# Substitutions in a nanobody against a YaaL family protein

The target was a YaaL family protein from a Clostridiaceae bacterium.

Target sequence: MGAELVKYGPGNSIKPKSVKRPVFRRSRASAALTCEERHIIDAALRAKEEWLEAGINFEQVTDELLVDYYTYRMKACESKYTYFLRLAKTKGLSHYLQV

Starting nanobody, numbered sequentially rather than by an antibody scheme: EVQLVESGGGLVQPGGSLRLSCAASGRTDSIKTEAWFRQAPGQEREFVAGILILGGVILYADSVRGRFTNSRDNSKNTLYLQMNSLRAEDTAVYYCAASTTSIYSKRLRESDLDYWGQGTLVTVSS

The two are predicted to dock like this:
Amino acid sequence: MGAELVKYGPGNSIKPKSVKRPVFRRSRASAALTCEERHIIDAALRAKEEWLEAGINFEQVTDELLVDYYTYRMKACESKYTYFLRLAKTKGLSHYLQV
Amino acid sequence: EVQLVESGGGLVQPGGSLRLSCAASGRTDSIKTEAWFRQAPGQEREFVAGILILGGVILYADSVRGRFTNSRDNSKNTLYLQMNSLRAEDTAVYYCAASTTSIYSKRLRESDLDYWGQGTLVTVSS
Repeated sequence: MGAELVKYGPGNSIKPKSVKRPVFRRSRASAALTCEERHIIDAALRAKEEWLEAGINFEQVTDELLVDYYTYRMKACESKYTYFLRLAKTKGLSHYLQV
Repeated sequence: EVQLVESGGGLVQPGGSLRLSCAASGRTDSIKTEAWFRQAPGQEREFVAGILILGGVILYADSVRGRFTNSRDNSKNTLYLQMNSLRAEDTAVYYCAASTTSIYSKRLRESDLDYWGQGTLVTVSS
């Protein structure tokens, strides 16, 4: 166990190039989301999280200005979610946003 | 064209528990707000609990906060009201109600909801 640590392990060896691109195309296609598609889903999910967070505060606050603030914030989150949900439906992605 | 059907009402002793269900059918994708109201004899319908479905925001009347839990199973379009620590004053007909708009109010009013169930009776008595 006192062996000197040497960076010559088998995993460090240089292997001849072996390009096997076709195999990964089908696997990535079945699980792949484009950056645009992932952004749409992420934006919708974040809007729901932000809406819940604002709603928790809305329910707890009593000051009229804070009630107004969280009301507007919830309305904004609803609009954002509705927009990205519509985009997701257009692209056949709505199942990522359903329970 | 949304239909709401409540179930789960009954007779229970003070301190007991009861769970109400409200199954929604029809154009359920259009529902954005759901609520429980109750009406005791000779009283107006009063708000009990609500939910803004989009974000899962849950609201409670002060009289039930901490004792009742409002929740929704979105895959079944079913709203639940778990009622614990029941008291005689909780005796009422409980109604499920819905709106196709998000109602941003700490306390929903009867006029805010357009679709109503027929109600389920809860009696809390020894």

All structures and outcomes here were computed predictions, with no experiments to confirm them.

## L52H

Binder L52, in CDR2, had no steady contact with the target. For the L52H variant, binding probably improved. The histidine packed against target W51 and hydrogen-bonded to target E78, suggesting that a polar ring suited this mixed surface. Nearby, the backbone of binder I58 gained a hydrogen bond to target E59. This variant became the parent.

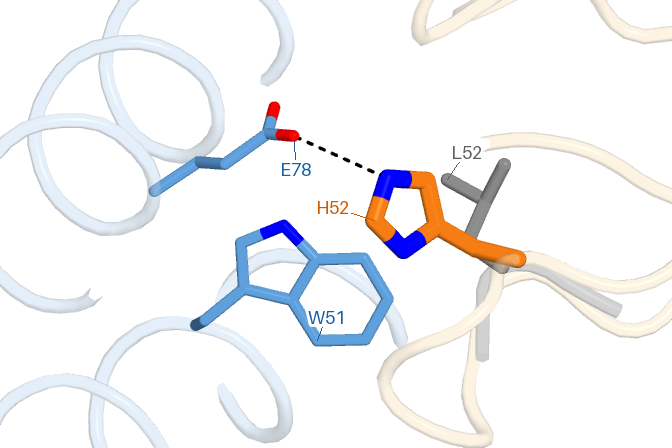
L52H beside target W51 and E78, with the old side chain gray, the new one orange and target residues blue. Only one of the repeated predictions is pictured each time, with dashes for its possible hydrogen bonds; some don't hold up in repeat predictions, and the text doesn't count them.

## I53A + L54I

In CDR2, binder I53 made no lasting contact, while L54 lay against target W51 and Y81. Compared with the parent, the variant's predicted binding was judged worse. A53 remained out of contact and I54 kept both aromatic partners, but the pose shifted and the I58 backbone bond disappeared. Either substitution might have reshaped the loop.

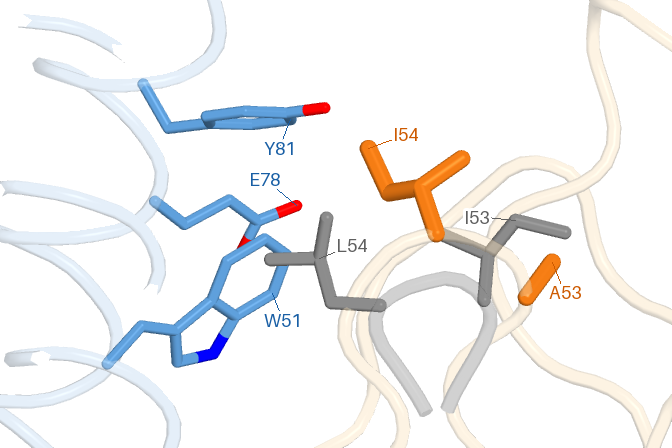
I53A + L54I with target W51, E78 and Y81.

## K32H

Binder K32, in CDR1, only grazed target E78 and T82 in the parent. K32H was likely a setback. The histidine just reached E78, and the I58 backbone bond was lost. A shorter, mostly neutral side chain presumably offered less attraction to the target's glutamate.

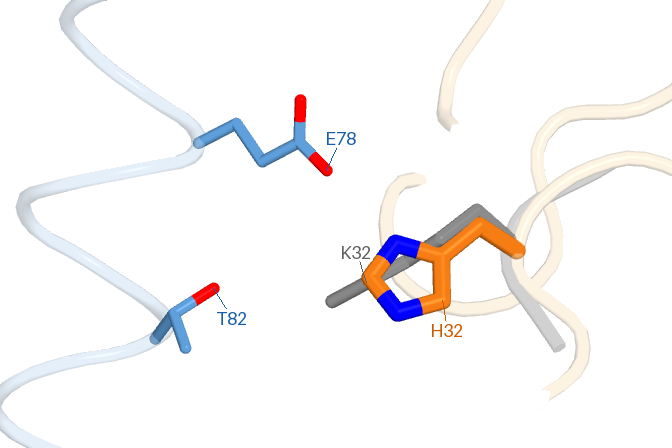
K32H near target E78 and T82.

## S102E

Binder S102, in CDR3, hydrogen-bonded to target E78. Under S102E, predicted affinity went down. The glutamate packed against target W51 and E78, but brought two negative charges together, and the pose shifted. Repulsion in place of a hydrogen bond was a plausible cause.

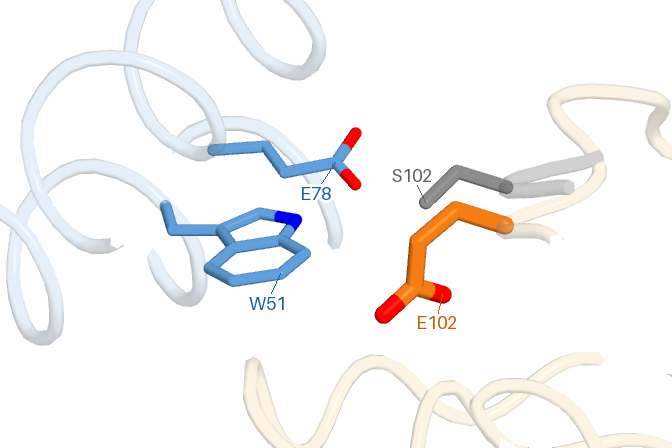
S102E beside target W51 and E78.

## G55I

Binder G55, in CDR2, brushed target W51 and L52. With G55I, the binder was expected to bind about equally well. The isoleucine packed against both residues, but binder V57 left target F58 and M74, and the I58 backbone bond was lost. These changes may have canceled out, and the parent remained L52H.

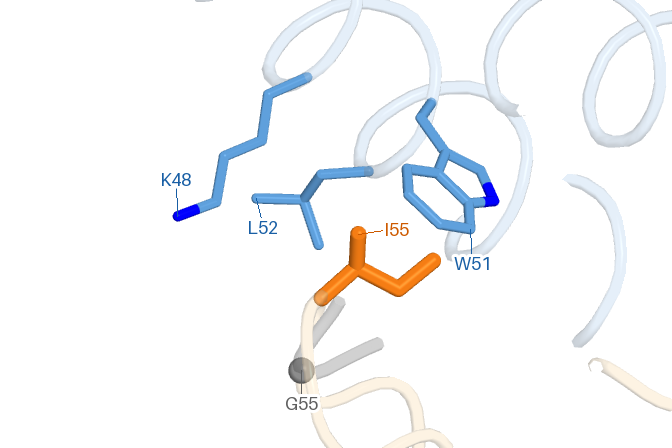
G55I with target K48, W51 and L52.

## K32G + L54F

Binder K32 lightly touched target E78 and T82, and binder L54 rested on target W51 and Y81. Relative to the parent, the pair greatly weakened the predicted association. G32 had no steady contact, whereas F54 retained both aromatic partners. Removing the lysine's charge or loosening CDR1 could have been costly, but neither substitution was tested alone.

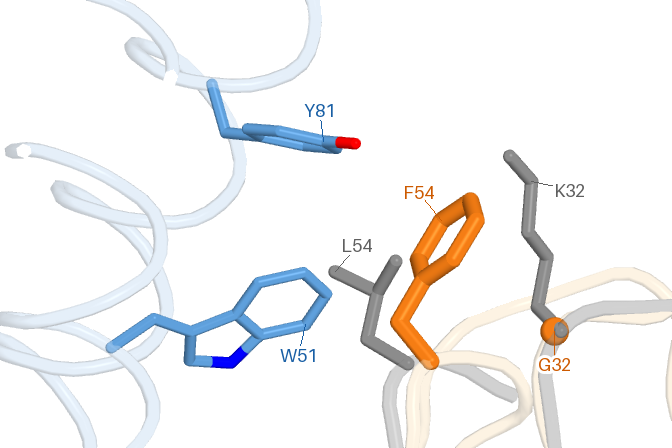
K32G + L54F near target W51 and Y81, with the old binder laid onto the new pose.

## G55S + S105G

Binder G55 had marginal contact with target W51 and L52, as did S105, in CDR3, with target F58. For this variant, binding probably deteriorated sharply. S55 packed against W51, binder H52 lost that contact, and G105 still skimmed F58. These small differences did not explain so large a decline.

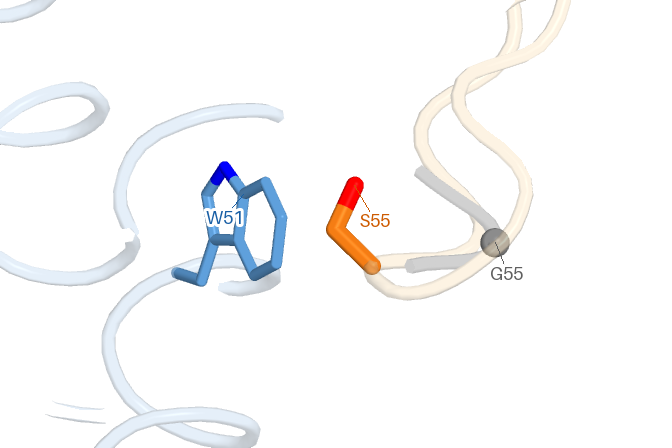
G55S beside target W51.

## L54F + G55I

Binder L54 contacted target W51 and Y81, while binder G55 scarcely reached target W51 and L52. Against the parent, the variant's computed binding was judged better. F54 packed against target K48 as well as W51 and Y81, and I55 covered target W51 and L52. Because G55I alone had made little difference, the larger aromatic ring apparently helped, at least with I55 beside it. Both substitutions joined H52 in the new parent.

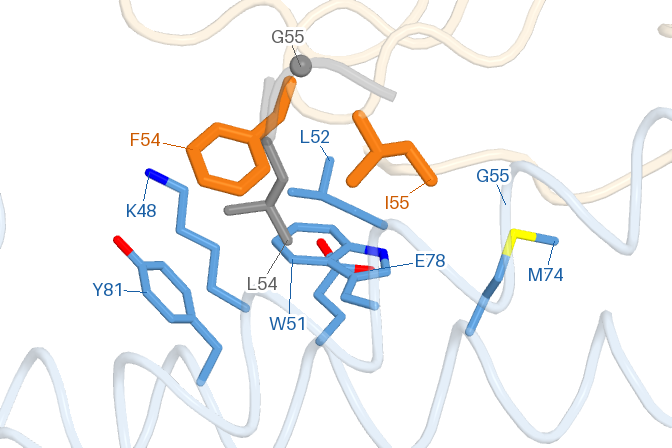
L54F + G55I among target K48, W51, L52, G55, M74, E78 and Y81.

## S102E

In this parent, binder S102 still hydrogen-bonded to target E78. Here S102E was likely a major setback. The glutamate again packed against target W51 and E78, while a salt bridge that binder K32 made to E78 in the parent disappeared. The added acid may have disrupted the polar contacts around E78.

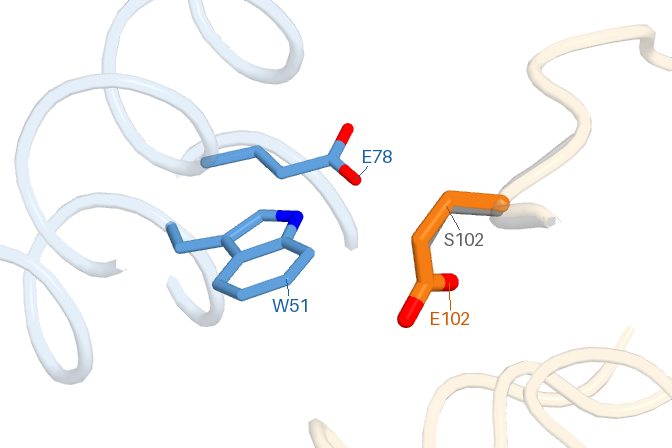
S102E near target W51 and E78, with the old binder laid onto the new pose.

## I55L

Binder I55 lay against target W51 and L52. Under I55L, predicted affinity held roughly steady. Leucine kept both contacts, although binder F54 lost its packing against target Y81. The patch seemed to accept either branched hydrophobic side chain. The parent kept I55.

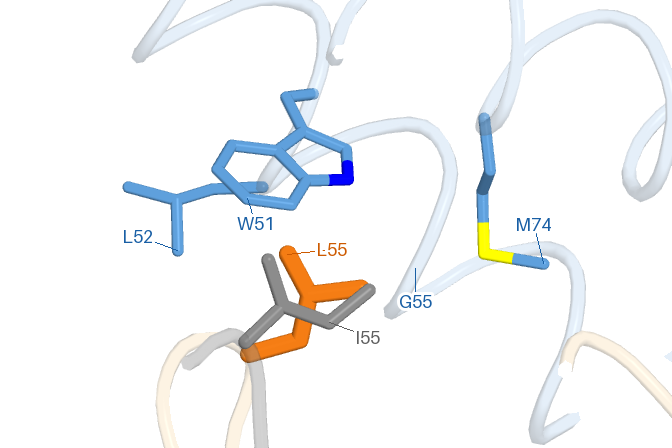
I55L with target W51, L52, G55 and M74.

## F54D + S105N

Binder F54 packed against target K48, W51 and Y81, and binder S105 grazed target F58. With both substitutions, the binder was expected to bind less well. D54 made a backbone hydrogen bond with K48 and still touched W51, but lost Y81 and sat close to the like charge of target E78. The K32 salt bridge broke, while N105 stayed peripheral. Exchanging a ring for an acid was the likelier cause, though it was not isolated.

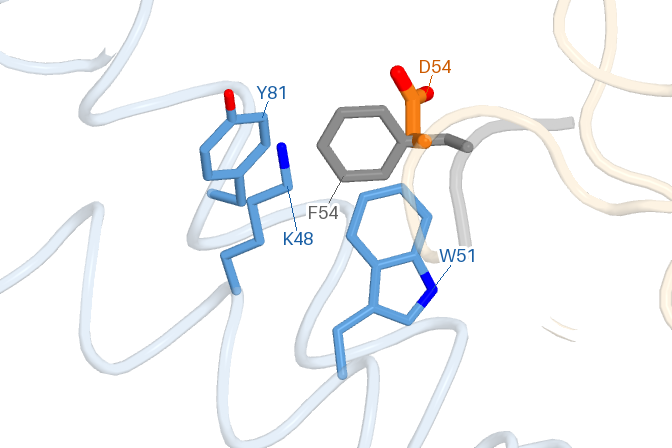
F54D beside target K48, W51 and Y81.

## H52L

Binder H52 now packed against target W51, without its earlier hydrogen bond to target E78. Relative to the parent, H52L strengthened the predicted association. The restored leucine made no steady contact, so the interface did not explain the gain. Histidine's earlier advantage may have depended on the original residues at binder positions 54 and 55. This variant, retaining F54 and I55, became the parent.

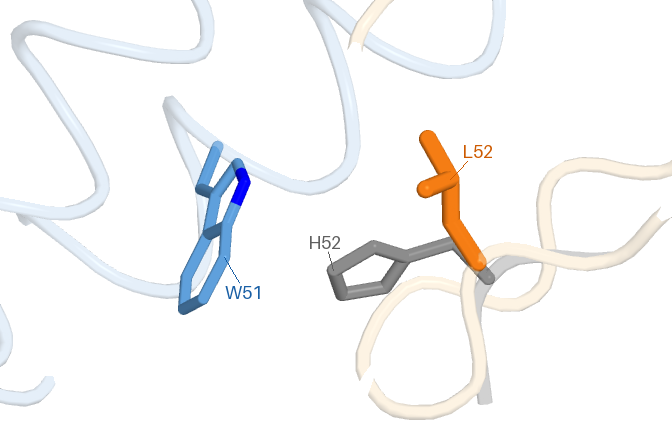
H52L near target W51.

## Y104W

Binder Y104, in CDR3, hydrogen-bonded to target W51 and E78 and packed against target T71, M74, K75 and E78. For the Y104W variant, binding probably deteriorated severely. The complex could not be modeled with confidence, leaving the new contacts unknown. Tryptophan is bulkier than tyrosine and lacks its hydroxyl, and either difference could have mattered.

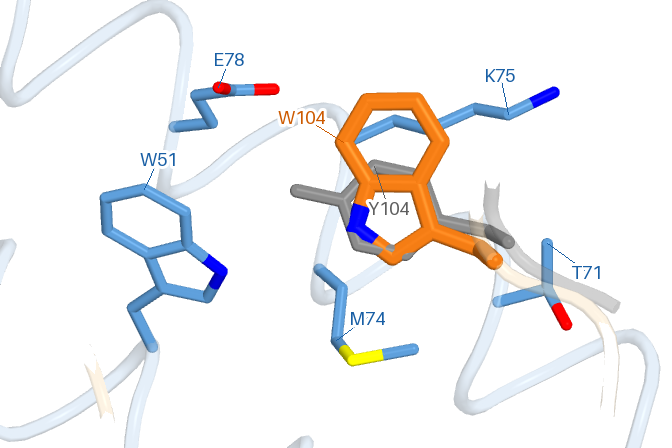
Y104W with target W51, T71, M74, K75 and E78.

## L59Y

Binder L59, in CDR2, made only glancing contact with target F58. The variant's predicted binding was judged far worse than the parent's. The tyrosine packed against F58, but the pose shifted, binder V57 lost that same partner, and the I58 backbone bond to target E59 vanished. The larger ring may have pushed its neighbors out of position.

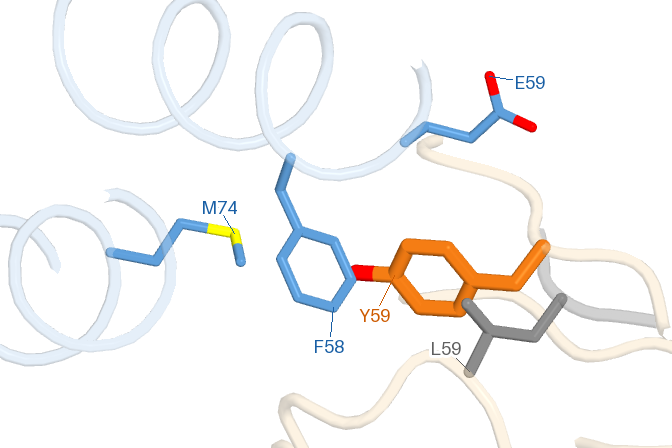
L59Y near target F58, E59 and M74.

## Y104E

Binder Y104 combined packing along target T71, M74, K75 and E78 with hydrogen bonds to target W51 and E78. Y104E was likely a serious setback. The glutamate formed a salt bridge with K75 but kept none of the tyrosine's interactions, and binder K106 lost its hydrogen bond to the backbone of target F58. The charge pair apparently could not replace a well-fitted ring.

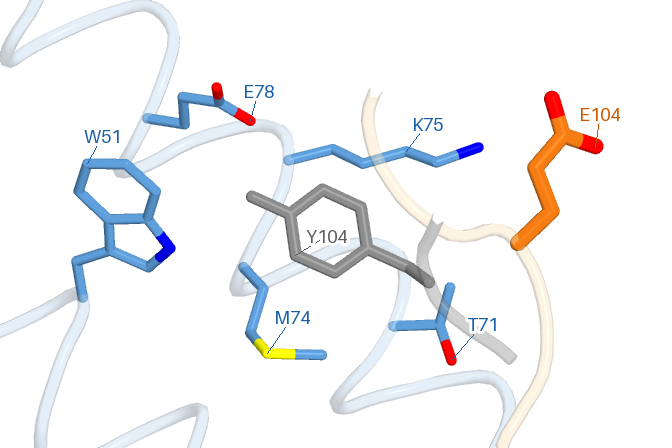
Y104E among target W51, T71, M74, K75 and E78.

## S102R + Y104K

Binder S102 and Y104 both hydrogen-bonded to target E78, and Y104 also contacted target W51, T71, M74 and K75. Under S102R + Y104K, predicted affinity fell steeply. The binder adopted a different pose, in which both new residues formed salt bridges with target D68, and R102 also met target T71 and Y72. Losing the original contacts around E78 probably outweighed these gains, though the two substitutions could not be separated.

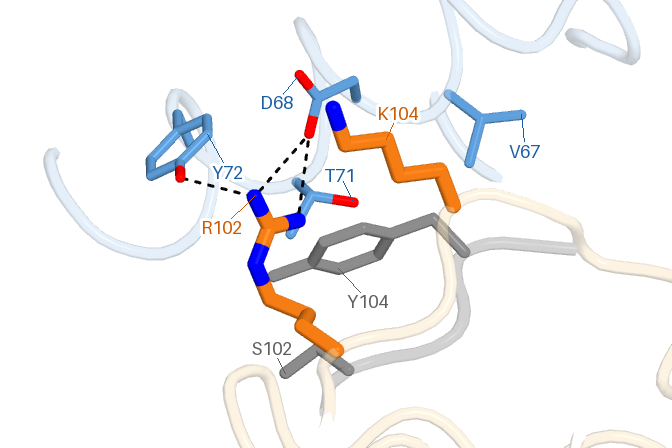
S102R + Y104K near target V67, D68, T71 and Y72, with the old binder laid onto the new pose.

## S102E + E110V

Binder S102 hydrogen-bonded to target E78, whereas E110, also in CDR3, had no steady contact. With this pair, the binder was expected to bind about as well as the parent. E102 again packed against target W51 and E78, close to the latter's like charge, and the K32 salt bridge was lost. V110 stayed off the interface.

The contacts did not explain why E102 was tolerated this time. Removing a negative charge at binder position 110 might have compensated, but this parent also had leucine at position 52, unlike the earlier ones given S102E. Neither substitution was kept.

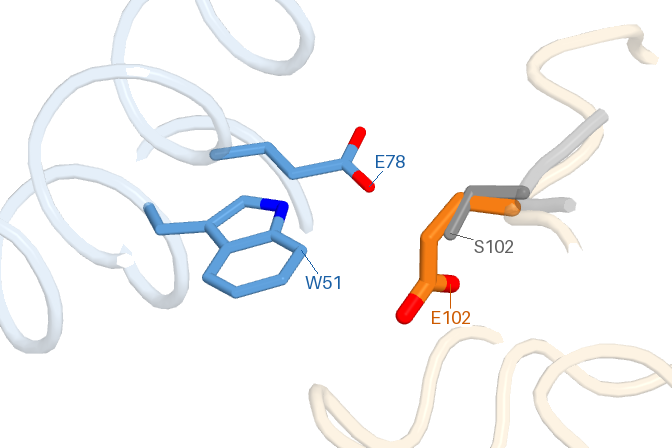
S102E next to target W51 and E78.

## Y104R

Binder Y104 held its hydrogen bonds to target W51 and E78 and its packing against target T71, M74, K75 and E78. Relative to the parent, Y104R greatly weakened the predicted association. No reliable pose emerged. Arginine could in principle pair with E78, but like the other replacements, it presumably failed to reproduce tyrosine's combination of shape and hydrogen bonding.

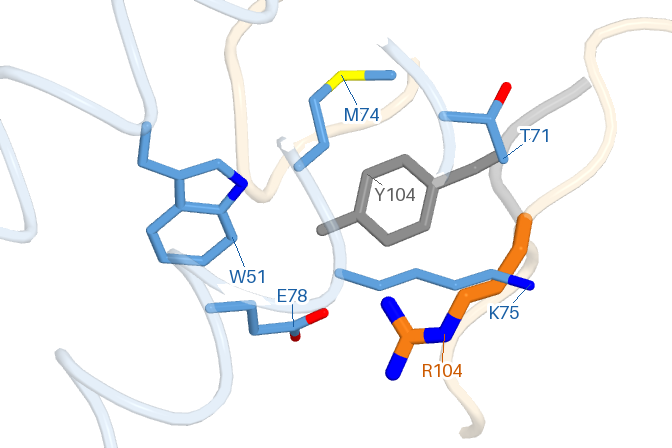
Y104R with target W51, T71, M74, K75 and E78, with the variant laid onto the parent's pose.

## The final design and the target's preferences

The best design overall differed from the start only by L54F + G55I. It was predicted to bind far better, and its interface was modeled with confidence.

Final sequence: EVQLVESGGGLVQPGGSLRLSCAASGRTDSIKTEAWFRQAPGQEREFVAGILIFIGVILYADSVRGRFTNSRDNSKNTLYLQMNSLRAEDTAVYYCAASTTSIYSKRLRESDLDYWGQGTLVTVSS

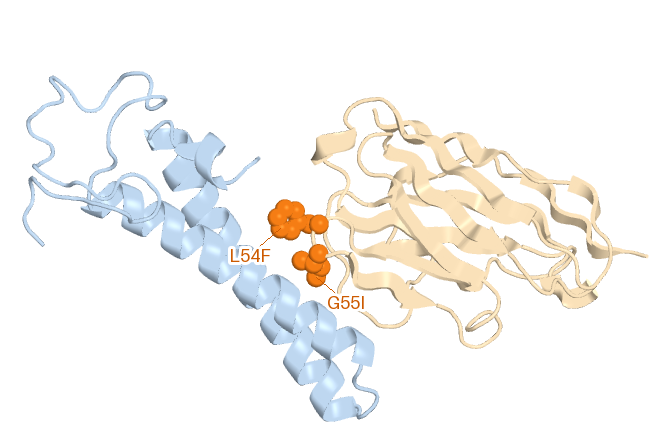
The final complex, with the target pale blue, the binder pale orange and side chains that differ from the start as orange spheres.

The predictions favored hydrophobic coverage of the target's helical surface around W51: phenylalanine at binder position 54 against target K48, W51 and Y81, together with isoleucine or leucine at 55 against target W51 and L52. With those in place, leucine was preferred to histidine at binder position 52.

They also favored tyrosine at binder position 104, where every replacement fared far worse, flanked around target E78 by a small hydrogen-bonding serine at 102 and a positive lysine at 32. Binder V57, the I58 backbone and K106 completed the interface around target F58 and E59, although those residues were never varied.

The changes to avoid, according to these predictions, were replacing binder Y104 or K32, putting a bulky ring at position 59 and, in most contexts, placing an acid near target E78. New contacts tended to offer little when they came at the expense of existing ones.